# Side-chain changes in a minibinder for an Acinetobacter DUF2867 protein

The target is a DUF2867 domain-containing protein from Acinetobacter.

Target sequence: MPLNIKYLPVYTYKEEHHLNIKASPEQIMKAVLNYSANDDSLFRYAIALREFPKKLFYKEKRSEILFGLDHFTLLEQLDHQEVIWGLVGQFWKADYGLVNIPDGSSFLEFQHENHAKLTLYFSIQKIDEEYTCLTTETRVFCIDRKALLKFRPYWYLIRPVSGWIRRRLLLQIQKNIQNHI

Starting binder: SKQEEFEKELLELVKELLELVDKIRKEGLNEETFKKLAEIYKKMENFMDKVDDSIEDDDDDEFYFIFFFIAHSVRMITQILMFLYVLRKKRRR

All structures and binding effects described here are computed, and none has been tested experimentally.

## 1. Y41F and M44V

Introduced into the starting binder, Y41F and M44V are predicted to improve binding. In the binder's second helix, Phe41 keeps tyrosine's contacts with target Pro53 and Phe57 and adds Ala94, while residue 44 has no steady target contact in either form. Removing the hydroxyl may suit this nonpolar patch, although the changes are not tested separately. This variant becomes the reference, the design to beat.

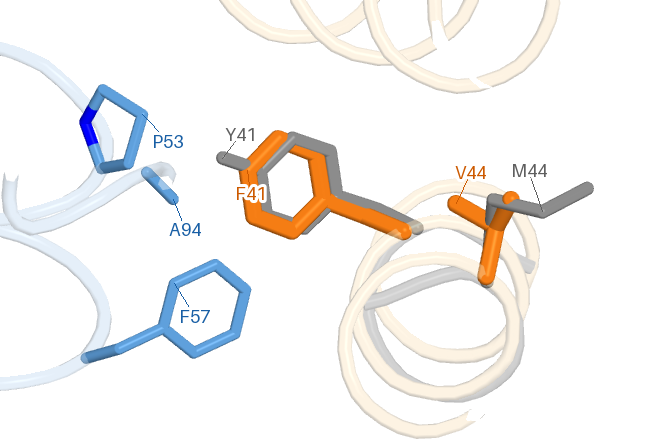
The Y41F and M44V variant near target Pro53, Phe57 and Ala94, with old side chains gray, new ones orange and target residues blue. Dashes in these pictures mark polar contacts in a single prediction; the text counts only contacts that most of the models share.

## 2. F68K

Predicted affinity following F68K is far lower. Phe68, in the binder's third helix, lies against target Lys150 and Pro153, whereas the lysine variant cannot be placed on the target with confidence. Trading a ring for a positive charge beside Lys150 plausibly costs packing and adds repulsion. Phe68 stays.

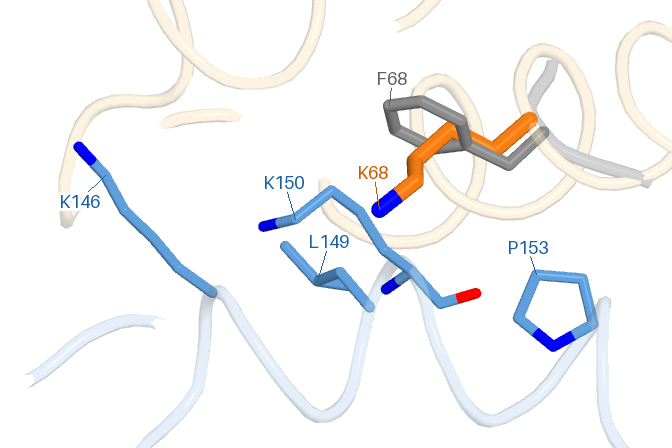
F68K, overlaid on the earlier design's pose, near target Lys146, Leu149, Lys150 and Pro153.

## 3. D49A

D49A yields a binder predicted to be about equivalent to the reference. Asp49, in the second helix, only grazes target Lys93, and alanine makes no lasting contact. The carboxylate appears to contribute little, and the reference stands.

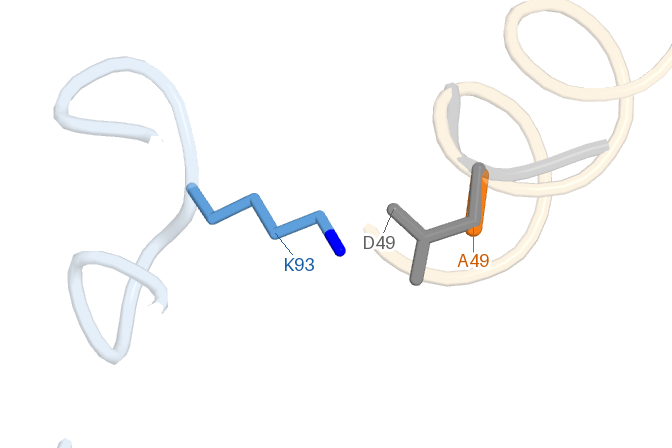
D49A near target Lys93.

## 4. F41Y and M76I

Against the reference, F41Y with M76I is computed to bind worse. Binder Tyr41 loses target Ala94, and binder Glu45 loses its hydrogen bond to that residue's backbone. In the third helix, Ile76 touches target Leu157 as methionine did. This fits a preference for Phe41, though the branched isoleucine may share responsibility. Neither change is kept.

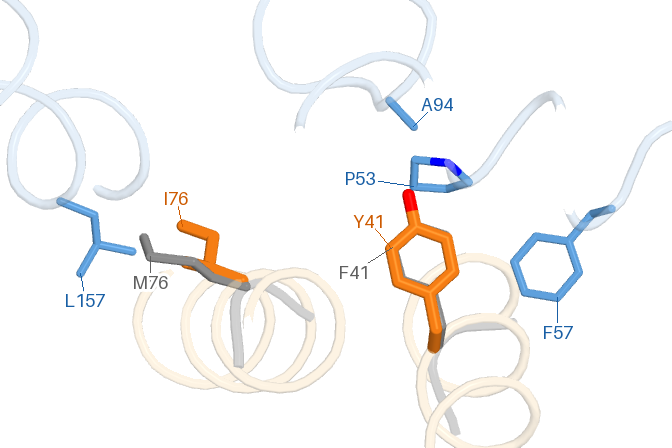
F41Y and M76I with target Pro53, Phe57, Ala94 and Leu157.

## 5. E12P and M82A

Introduced together, E12P and M82A improve predicted binding. Position 12, in the binder's first helix, has no steady target contact, and Ala82, in the third, meets target Phe52 as methionine did. Elsewhere, binder Glu62 gains a salt bridge to target Arg152 while the Glu45 hydrogen bond is lost. These contacts do not clearly explain the gain, particularly as proline usually disrupts helices. Both changes enter the reference.

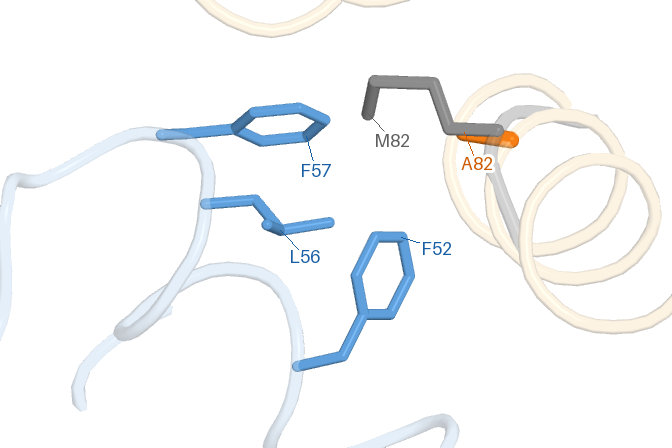
M82A near target Phe52, Leu56 and Phe57.

## 6. H72Y

Affinity following H72Y is predicted to be higher. His72, in the binder's third helix, contacts target Trp92, Tyr154 and Leu157. Tyrosine keeps these, reaches Lys150 and Pro153, and hydrogen bonds to the Lys150 backbone. The larger ring probably fills this aromatic and aliphatic site better while still offering a polar group. Tyr72 is carried forward.

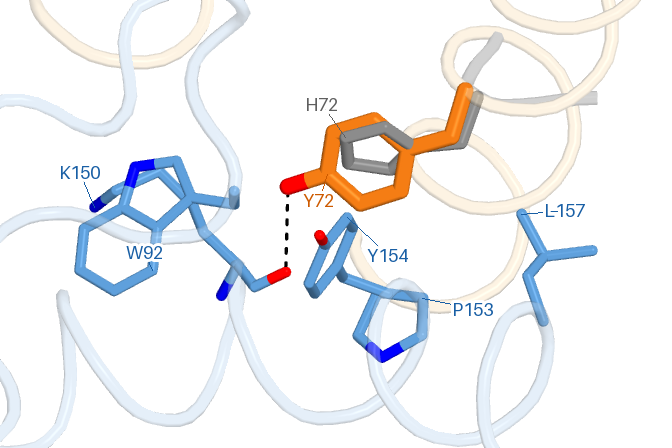
H72Y among target Trp92, Lys150, Pro153, Tyr154 and Leu157.

## 7. A38H

Applied to this binder, A38H leaves modeled affinity about level. Either side chain rests on target Phe57 from the second helix, but with histidine, binder Lys42 loses Phe57 and binder Ile55 loses target Lys146. The added bulk brings no evident advantage, so Ala38 remains.

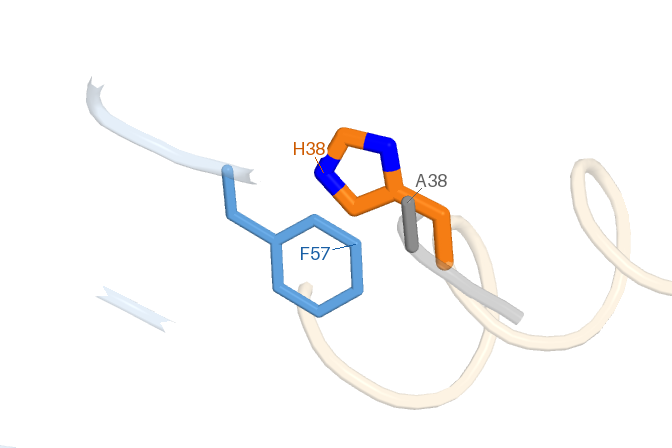
A38H beside target Phe57.

## 8. K42Q and M48I

Compared with the reference, K42Q with M48I is predicted to bind about equally. In the second helix, Gln42 gives up lysine's packing on target Phe57 and merely brushes Tyr58, while residue 48 remains without a steady contact. Other contacts come and go, including a gain between binder Phe34 and target Leu56, and may offset one another. The reference is unchanged.

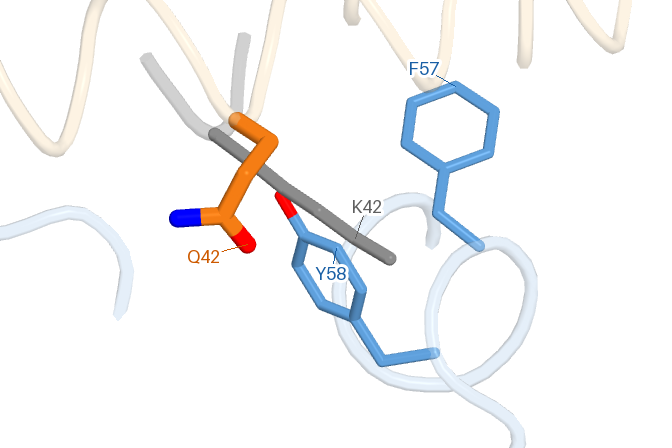
K42Q near target Phe57 and Tyr58.

## 9. K42Q and A82M

When introduced together, K42Q and A82M have little effect on predicted binding. Here binder Gln42 does pack on target Phe57, suggesting that this contact needs no charge. Binder Met82 reaches beyond target Phe52 to Leu56 and Phe57. Binder Phe34 also gains Leu56, but Phe41 loses target Tyr58. Neither change is adopted.

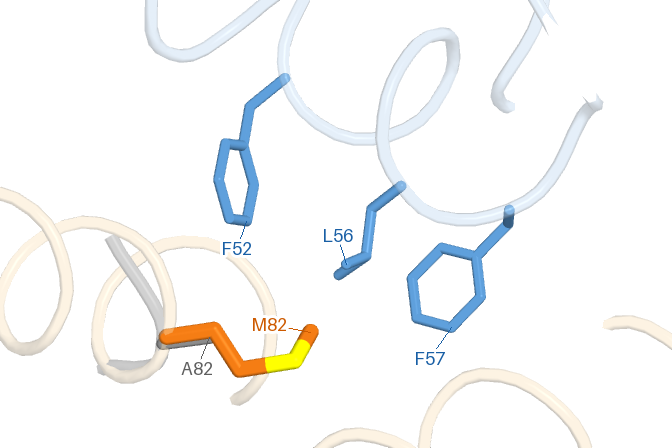
A82M with target Phe52, Leu56 and Phe57.

## 10. K50E and A82M

Computed affinity following K50E and A82M is essentially unchanged. The charge reversal falls at a second-helix position with no steady target contact. Met82 again spreads across target Phe52, Leu56 and Phe57, with the same shifts at binder Phe34 and Phe41. Touching more residues need not mean tighter binding, and the reference stands.

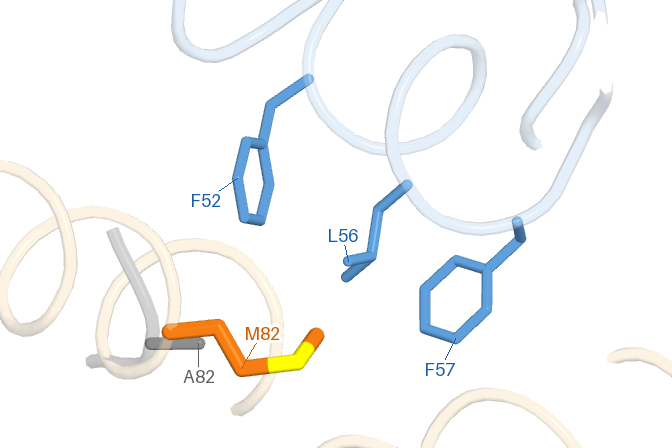
A82M beside target Phe52, Leu56 and Phe57.

## 11. F65Y and F68E

F65Y and F68E yield a far looser binder in the prediction. In the third helix, Tyr65 loses target Arg152 and Tyr156, and Glu68 loses Lys150, leaving both touching only Pro153. Binder Asp52 also loses its salt bridge to Lys150. Tyr65 may contribute, but poor results with either charge at 68 suggest that this site needs a nonpolar surface. Both phenylalanines stay.

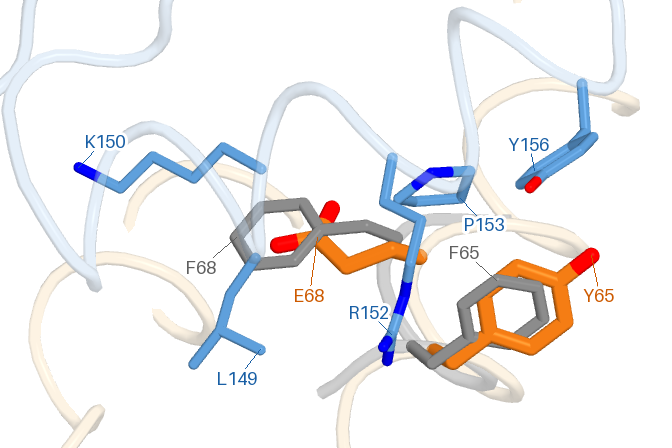
F65Y and F68E near target Leu149, Lys150, Arg152, Pro153 and Tyr156.

## 12. K42R and F65A

Relative to the reference, K42R with F65A is predicted to bind worse. Binder Arg42 preserves the contact with target Phe57, although neighboring Ala38 loses it and Phe41 loses target Tyr58. Binder Ala65 scarcely reaches Pro153, where phenylalanine covered target Arg152, Pro153 and Tyr156. The missing ring is the likelier cause, but it is not isolated. Both changes are discarded.

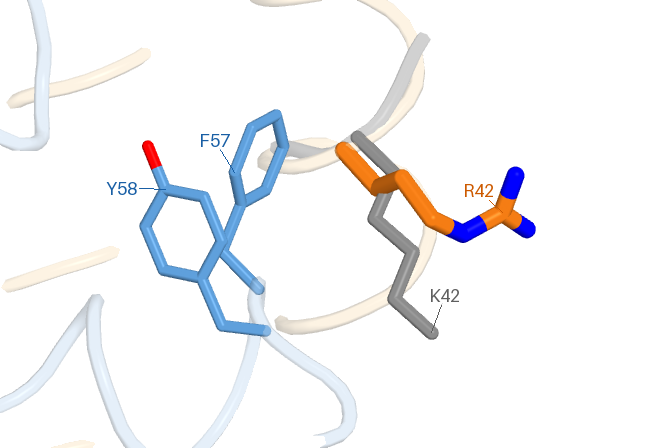
K42R near target Phe57 and Tyr58.

## 13. Y64L and A82M

Introducing Y64L with A82M has no clear effect on modeled binding. Leu64, in the third helix, keeps only a glancing contact with target Leu149, on which tyrosine packed. Met82 again adds target Leu56 and Phe57. Unless the effects cancel, the ring at 64 seems dispensable. The reference is retained.

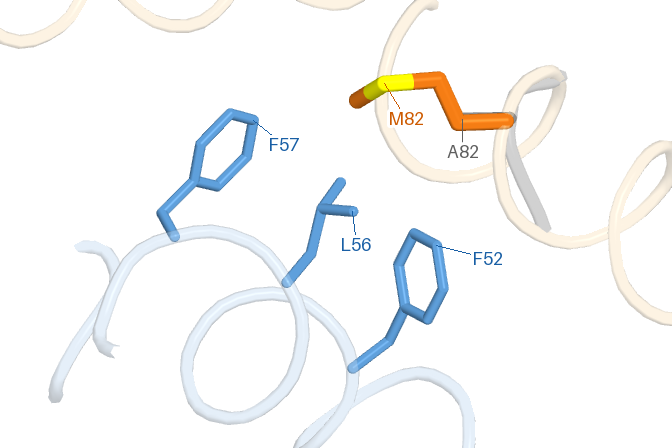
A82M near target Phe52, Leu56 and Phe57.

## 14. E62L

Expected affinity following E62L is about the same. Leucine removes the third helix's salt bridge to target Arg152 and makes no steady contact, while binder Glu45 gains packing on target Ala94. The bridge may be worth little, as is common when water competes for the charges. Glu62 remains.

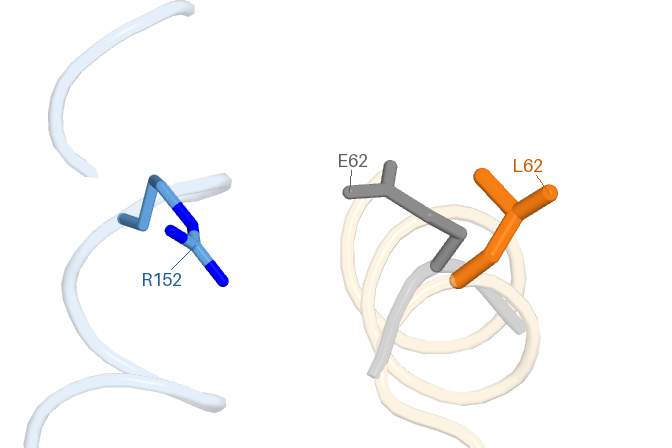
E62L near target Arg152.

## 15. N46K and D57E

N46K and D57E yield a binder predicted to match the reference. Position 46, in the second helix, has no regular target partner before or after. In the following loop, Asp57 only skims target Arg145, whereas Glu57 hydrogen bonds to it through the backbone. That bond brings no evident gain, and neither change is kept.

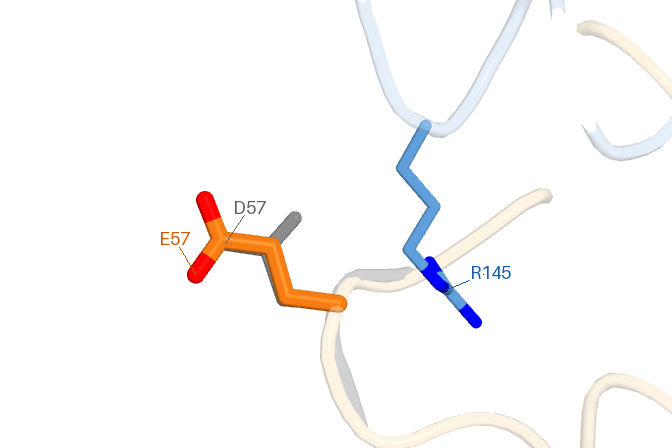
D57E near target Arg145.

## 16. E7R

Against the reference, E7R is computed to bind about equally. Neither side chain at this first-helix position engages the target, which probably explains why reversing the charge matters so little. Glu7 stays.

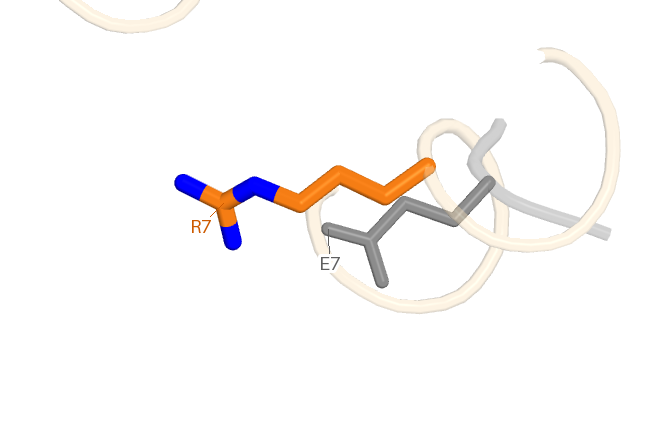
E7R, with no target residue close enough to be drawn.

## 17. D57Y and I80K

When introduced into this binder, D57Y and I80K are predicted to impair binding. Binder Tyr57 makes a backbone hydrogen bond to target Arg145, and Lys80, in the third helix, packs on target Leu49, which isoleucine hardly reached. However, binder Phe41 loses target Pro53 and Ala94, and binder Lys42 loses target Phe57. Binder Arg75 also comes close to the like-charged target Arg50. A charge at a nonpolar position may disturb the fit, though either change could be responsible. Neither is adopted.

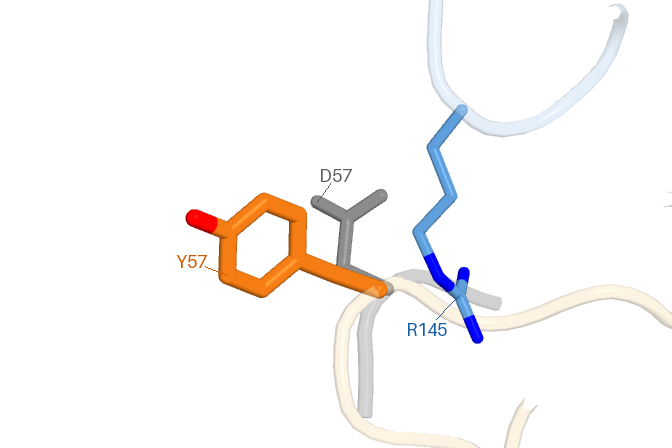
D57Y near target Arg145.

## The resulting design

The best design is variant 6, carrying E12P, Y41F, M44V, H72Y and M82A. It has a confidently modeled interface and is predicted to bind far better than the starting binder.

Final binder: SKQEEFEKELLPLVKELLELVDKIRKEGLNEETFKKLAEIFKKVENFMDKVDDSIEDDDDDEFYFIFFFIAYSVRMITQILAFLYVLRKKRRR

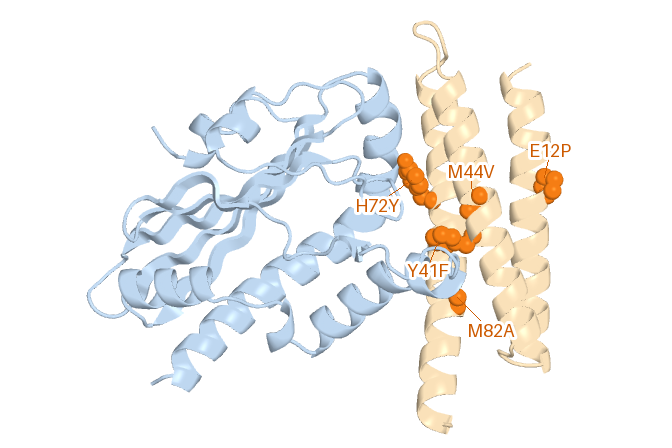
The final complex, with the target pale blue, the binder pale orange and side chains that differ from the start as orange spheres.

The predictions favor a row of aromatic side chains on the binder's third helix, centered on target Pro153. Phe68 and Tyr72 have the most direct support, with tyrosine supplying both packing and a hydrogen bond to the Lys150 backbone. Phe65 also appears important. On the second helix, paired changes point to phenylalanine at 41, against target Pro53, Phe57 and Ala94.

Binder Asp52 and Asp61 pair with target Lys150 and Arg145, Arg75 and Gln79 hydrogen bond to the target backbone, and Phe69 and Phe83 add nonpolar packing, but none of these is varied. Binder positions 38, 49, 62 and 82 appear more tolerant, and extra bulk at 38 or 82 offers no predicted gain. The models argue most strongly against a charge at 68 and, less conclusively, against removing the ring at 65 or combining Tyr57 with Lys80.